# Tuning a minibinder against a BPL/LPL catalytic domain

The target is a BPL/LPL catalytic domain-containing protein from Actinomycetota.

Target: MTRPAVVLGSTQPLDDVDQLAAASAGFDVVRRRSGGGAVLVEPGAVAWVDVVLPRSDPLWDDDVGRAFWWLGETWRLALASLDMTGAEVHRGGIVTSPWSSKVCFAGLGPGEVTVEGGKVVGMAQRRTRDGALFQCAVPVRWEPQRLLGVLALGTEERARAAAVLDKSVVALDASVDEVEAALVAQLPP

Starting binder: MERIEIDHKEFKKLSEEDRQEIKDFLASFGIRLSEVRRKLVIMSDDYIVVAYLNGKIYLYPRR

Folding the sequences together gives this model.
């Protein structure tokens, strides 16, 4: 990926994006296969990993929430291998915020990983009859104003969202390649 | 056990039947290996298959 992209959730309204602002900023607008809010993916700023699990796999769980836990644990171990200790896998239900429907990292879902309350790993799941697709995003740089500047928000709403997002996300101090390798190394048998 | 990267030639060593099963499974998500745009990890019985944007496909022993 050579251009930054605003990645919309599978059912996220296109009107959440200010298309002219996105074009002016040089951001493509694309849609992913899993639900949730928008993520800005810039080269070198976010590690993005898709993980596909067949329904027949022993890691499969019929409970959609618990189904995230193994991958959340895998990410926790990957983060530990990169010297980010103290990470926790969220095993509860969805925690919303005023902007979580529009901005992926503004909320907290099952299996997502935090350090001292700040989200480090965002994940979304799409199930089919044959298995599950997990779409994972790990920021290594976090500049929420860049995404917020191209969402269809009012000026005051944008400022409030930025204040929340500055405190609710922790960028990992590693390269995208290091993050990807760390995950692969920790994938369970 | 340390995972060792095996280049796309090792993916080609899978039987045609195994490769087709992987392709059919990905198709259920609307994914084609030739169109991979981000790192894709595929969990299978014997291998973890990792596909990259540049068309490289790697196999890691799972068990």
């Amino acid at each position: 990926m050579t251009r930054p992209a605003v990645v919309l959730g599978s059912t996220q309204p296109l009107d959440d994006v200010d298309q002219l602002a996105a074009a002016s900023a040089g951001f493509d607008v694309v849609r992913r296969r899993s639900g949730g809010g928008a993520v800005l993916v810039e080269p070198g700023a976010v590690a993005w990993v898709d993980v596909v699990l067949p329904r027949s796999d022993p890691l499969w769980d019929d409970d959609v929430g618990r189904a995230f836990w193994w991958l959340g644990e895998t990410w926790r171990l990957a983060l530990a291998s990169l010297d980010m200790t103290g990470a926790e896998v969220h095993r509860g239900g969805i925690v919303t915020s005023p902007w979580s429907s529009k901005v992926c990292f503004a909320g907290l879902g099952p299996g997502e990983v935090t350090v001292e309350g700040g989200k480090v790993v965002g994940m979304a799941q799409r199930r089919t009859r044959d298995g599950a697709l997990f779409q994972c995003a790990v920021p290594v740089r976090w500049e929420p104003q860049r995404l917020l500047g191209v969402l269809a928000l009012g000026t005051e709403e944008r400022a409030r969202a930025a204040a929340v997002l500055d405190k609710s996300v922790v960028a990992l101090d590693a390269s995208v390649d290091e993050v990807e390798a760390a995950l692969v190394a920790q994938l369970p048998p | 056990m340390e995972r060792i990267e095996i280049d796309h030639k090792e993916f080609k060593k899978l039987s045609e039947e195994d490769r087709q099963e992987i392709k059919d499974f990905l198709a259920s998500f609307g994914i084609r290996l030739s169109e991979v745009r981000r790192k894709l990890v595929i969990m299978s019985d014997d291998y973890i298959v990792v596909a990259y944007l540049n068309g490289k496909i790697y196999l890691y022993p799972r068990r």

All structures and outcomes here are computed predictions, not measurements.

## The binder's N-terminal loop and helix

Problem: The variant with R to I at position 3 and the starting binder, our incumbent, bind about equally. True or false?

Solution: False; predicted binding is worse. R3 hydrogen-bonds to the backbone of target V184 and L187, which isoleucine's side chain cannot do. That may explain why the variant has no reliable predicted placement.

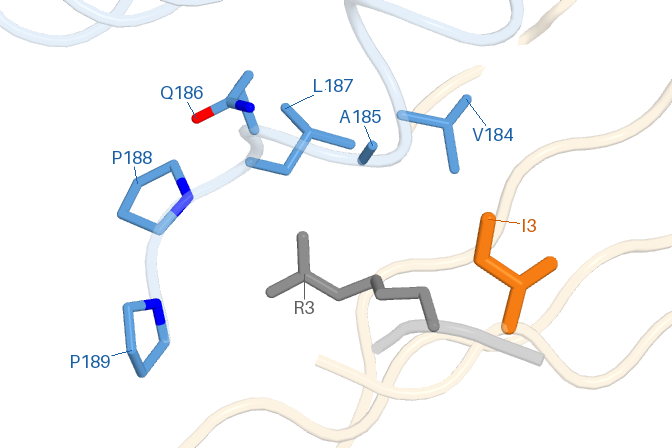
R to I at position 3, overlaid on the incumbent's pose near target V184 and L187 (old side chain gray, new orange, target blue). These views use one predicted model apiece and draw its polar contacts as dashes; some don't hold up in repeat predictions, and the text doesn't count them.

Problem: Suppose we introduce F to H at position 29. What happens to binding?

Solution: It is predicted to weaken. Helix residue F29 nestles against target V52, T128, G131, A132 and L133, while its backbone hydrogen-bonds to target R33. Histidine leaves the docking uncertain, perhaps being too polar for this largely nonpolar patch.

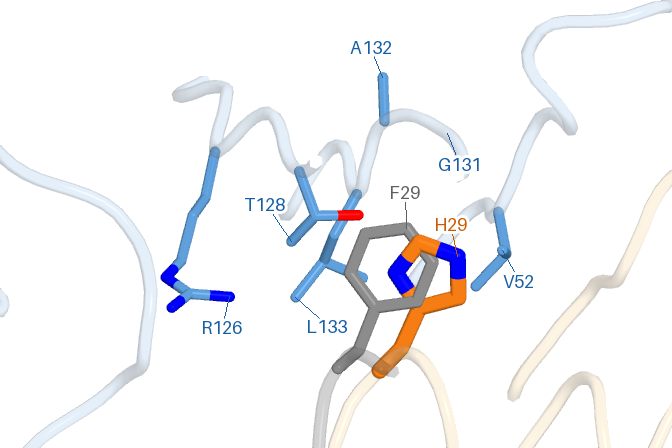
F to H at position 29, with target V52, T128 and L133.

Problem: Is the variant with G to S at position 30 predicted to bind better?

Solution: No, worse. Just past the helix, G30's backbone hydrogen-bonds to target R33. With serine, no dependable complex emerges. The turn may need backbone angles that glycine adopts most easily.

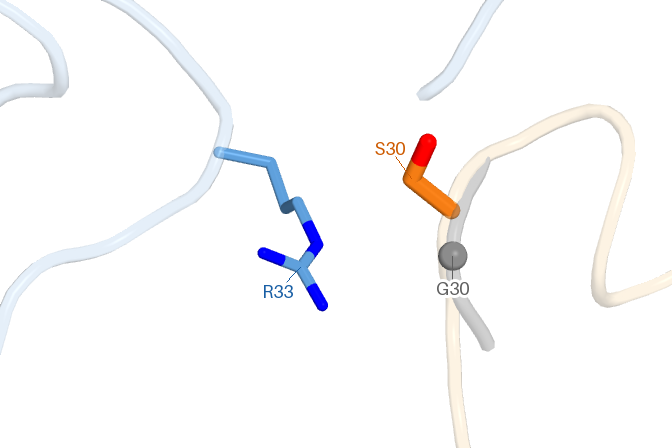
G to S at position 30, beside target R33.

## The second strand, helix and loops

Problem: Should Y to K at position 52 enter affinity maturation?

Solution: No; it seems to undermine predicted binding. The binder's Y52, on its second strand, only grazes target E180. Lysine could in principle pair with that acid, yet the variant cannot be placed with confidence. So faint a contact does not explain the loss.

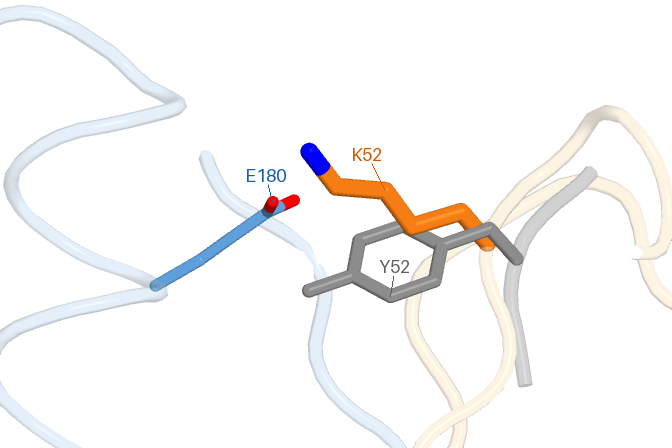
Y to K at position 52, near target E180.

Problem: Should I prioritize F to N at position 29?

Solution: No; predicted binding falls. Like histidine, asparagine gives no trustworthy model of the complex. Both results suggest that the patch around target A132 and L133 prefers a large hydrophobic side chain.

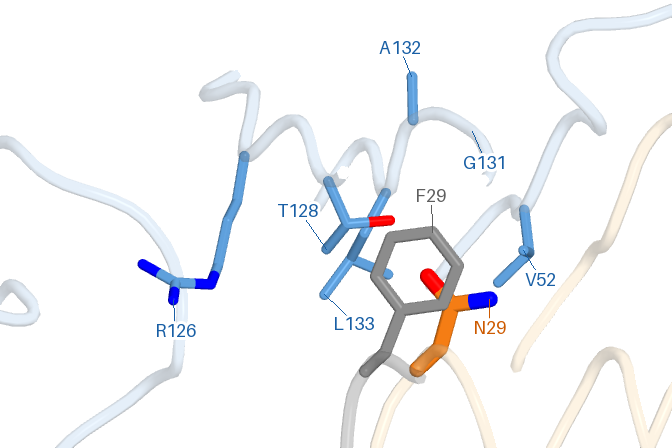
F to N at position 29, overlaid on the incumbent's pose near target A132 and L133.

Problem: Can I order K to P at position 39 without worrying about losing binding?

Solution: Yes; predicted binding improves greatly, and this variant becomes the incumbent. K39, just before the first strand, contacts target V49 and forms a salt bridge with target E180. Proline gives up both, but still rests against E180 and keeps the backbone hydrogen bond to target D50. Further along, binder V41 gains contact with target L187, and binder M43 with target W70. A nonpolar residue here may let the strand settle more snugly.

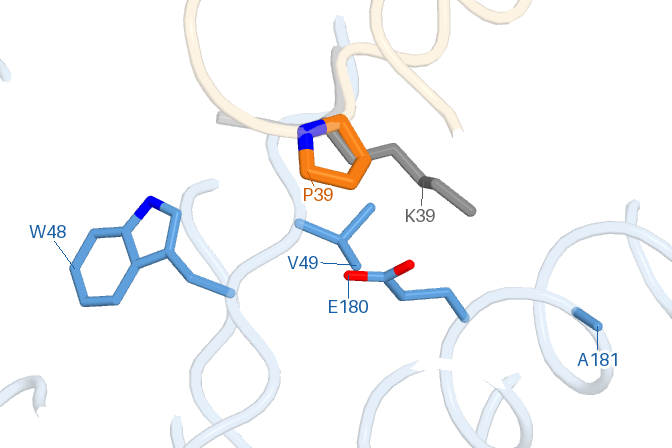
K to P at position 39, with target V49 and E180.

Problem: The variant with F to L at position 25 binds about as well as the incumbent. True or false?

Solution: False; it is predicted to bind better and takes over. On the helix, leucine keeps phenylalanine's contacts with target V52, P54 and D130, but drops target L53. Binder L26 now reaches target V52 as binder I42 loses it, and binder S28 touches and hydrogen-bonds to target T128. The smaller side chain plausibly lets the helix sit closer.

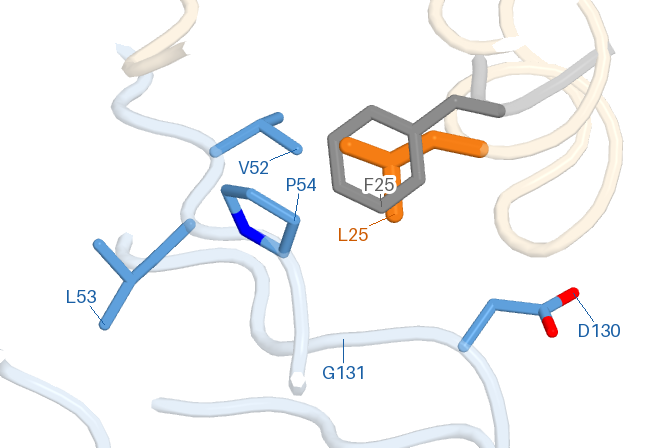
F to L at position 25, with target V52, P54 and D130.

Problem: Suppose we add L to P at position 53. How does binding respond?

Solution: It is predicted to improve, so this mutation joins those at 25 and 39 in the incumbent. The binder's L53, in a loop, merely brushes target M1, and proline makes no lasting contact. The contacts leave the gain unexplained, though proline might stiffen the loop.

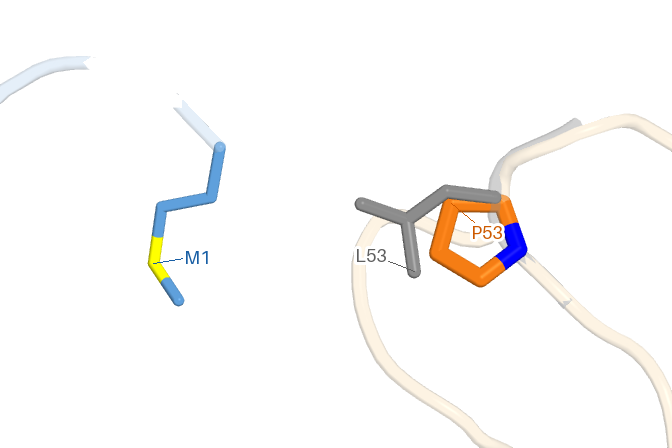
L to P at position 53, near target M1.

Problem: Is the variant with K to N at position 13 predicted to bind better?

Solution: No, comparably, so the incumbent stays. Neither side chain at this loop position consistently reaches the target, which probably makes the lost charge unimportant.

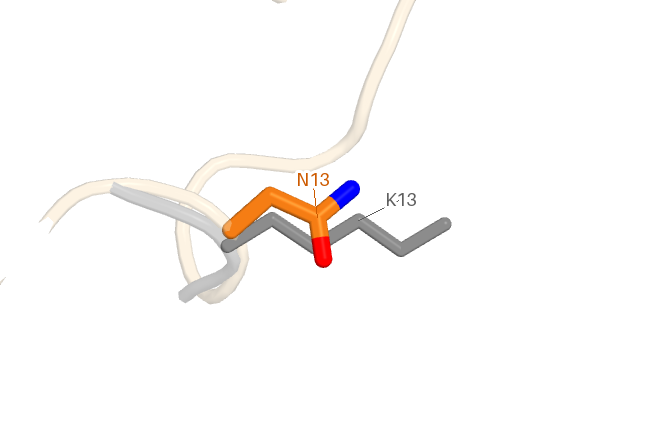
K to N at position 13, with no target residue close enough to draw.

## Around the first strand and the C-terminus

Problem: Should R to A at position 38 enter affinity maturation?

Solution: It is optional; predicted binding seems unaffected, and we keep R38. Both residues lie against target W48, suggesting that this loop contact needs neither arginine's length nor its charge.

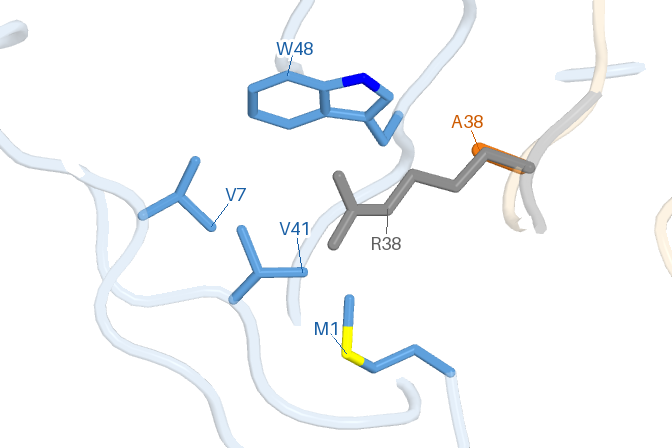
R to A at position 38, beside target W48.

Problem: Should I prioritize R to M at position 63?

Solution: There is no particular reason to; predicted binding is about unchanged. The binder's terminal R63 skims target D57, P58 and P189, and methionine skims only P189. Such glancing contacts apparently contribute little.

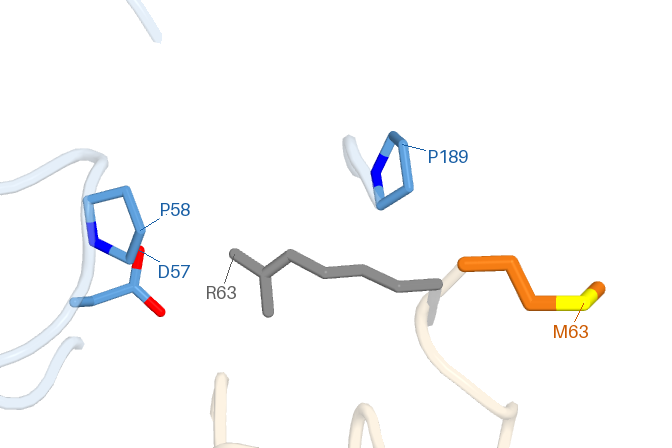
R to M at position 63, with target D57, P58 and P189.

Problem: Can I safely order L to I at position 40?

Solution: Yes; predicted binding holds steady, although the incumbent remains. Both isomers lean on target D50 from the first strand, so where the side chain branches seems to matter little.

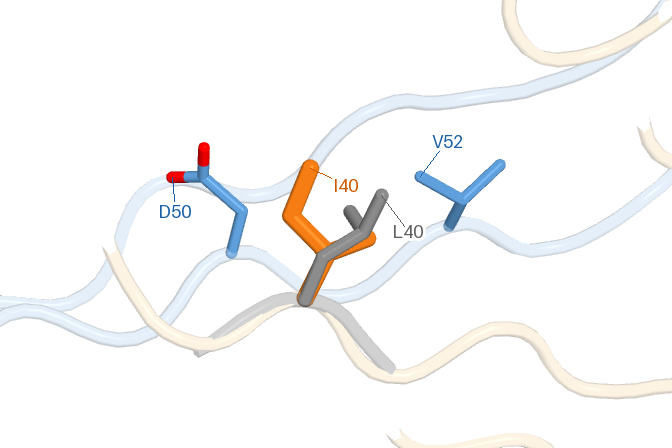
L to I at position 40, with target D50 and V52.

Problem: The variant with R to G at position 63 and the incumbent bind about equally. True or false?

Solution: True, as predicted here, and R63 stays. Like methionine, glycine retains only a faint touch on target P189, suggesting that this side chain is dispensable.

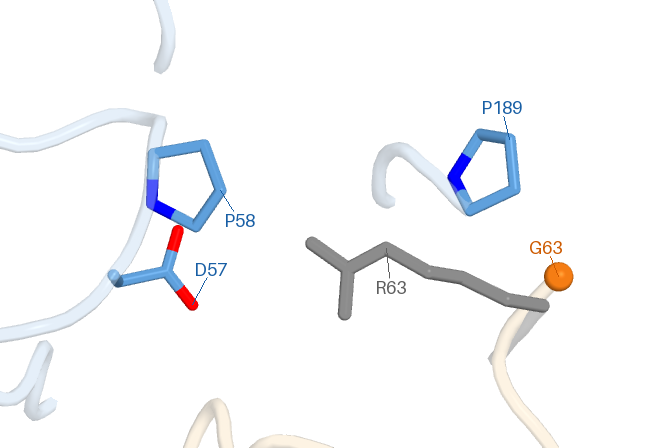
R to G at position 63, with target D57, P58 and P189.

Problem: Suppose we introduce P to L at position 39. What happens?

Solution: Little change is predicted, so P39 remains. Leucine keeps the backbone bond to target D50 and the contact with target E180, and adds target V49. Since it matches proline, the earlier gain probably owes more to replacing lysine with something nonpolar than to proline's rigid ring.

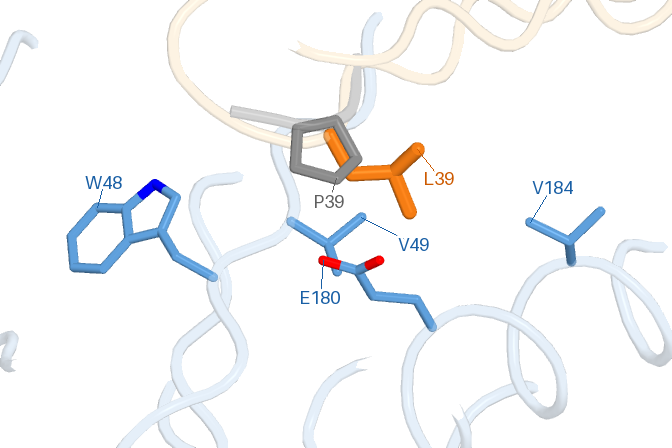
P to L at position 39, with target V49 and E180.

## The helix beside target T128

Problem: Is the variant with S to L at position 28 predicted to bind better?

Solution: No, about the same, and S28 stays. Leucine still meets target D130 but loses serine's hydrogen bond and contact with target T128. Binder L25 also loses target V52 and D130, and binder L26 loses V52. The contacts do not explain why these losses cost so little.

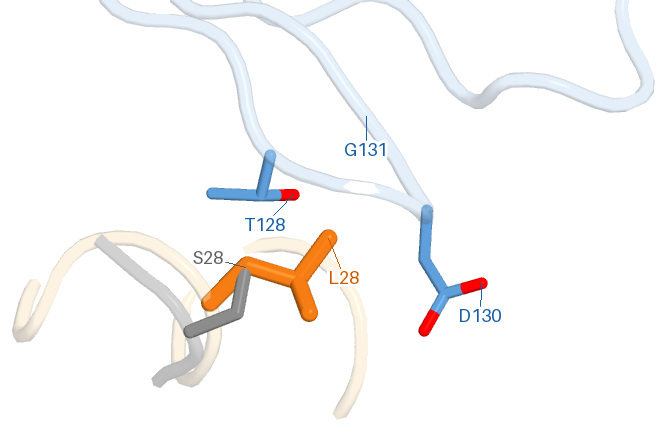
S to L at position 28, with target T128 and D130.

## What the target asks of a binder

The best design carries F to L at position 25, K to P at position 39 and L to P at position 53. It has a confidently modelled interface and is predicted to bind far better than the starting binder.

Final binder: MERIEIDHKEFKKLSEEDRQEIKDLLASFGIRLSEVRRPLVIMSDDYIVVAYPNGKIYLYPRR

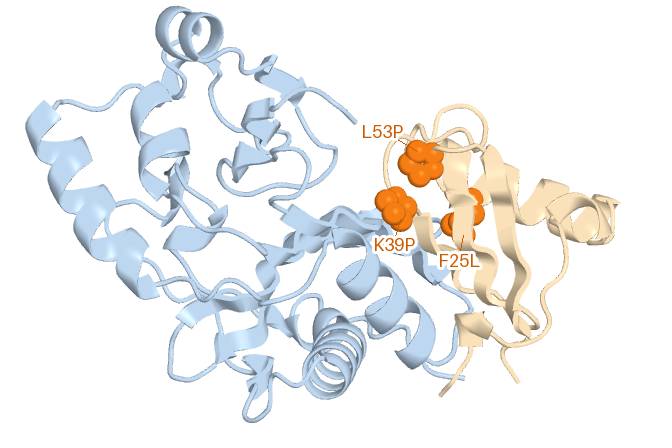
The final complex, with the target pale blue, the binder pale orange and the changed side chains as orange spheres.

The predictions favor a binder whose positions 39, 41 and 43 pair backbone to backbone with target D50 and V52. Nonpolar proline or leucine suits position 39 better than lysine, despite lysine's salt bridge. Binder I48, V50 and Y60 cover target V184 and L187, and binder R62 forms a salt bridge with target D57, though these go untested.

On the helix, the predictions favor leucine over phenylalanine at 25, and phenylalanine at 29, followed by glycine at 30. Elsewhere they prefer hydrogen-bonding arginine at 3, tyrosine at 52 and proline at 53. Positions 13, 28, 38, 40 and 63 tolerate the mutations tried. The choices to avoid are isoleucine at 3, polar histidine or asparagine at 29, serine at 30, and lysine at 39 or 52.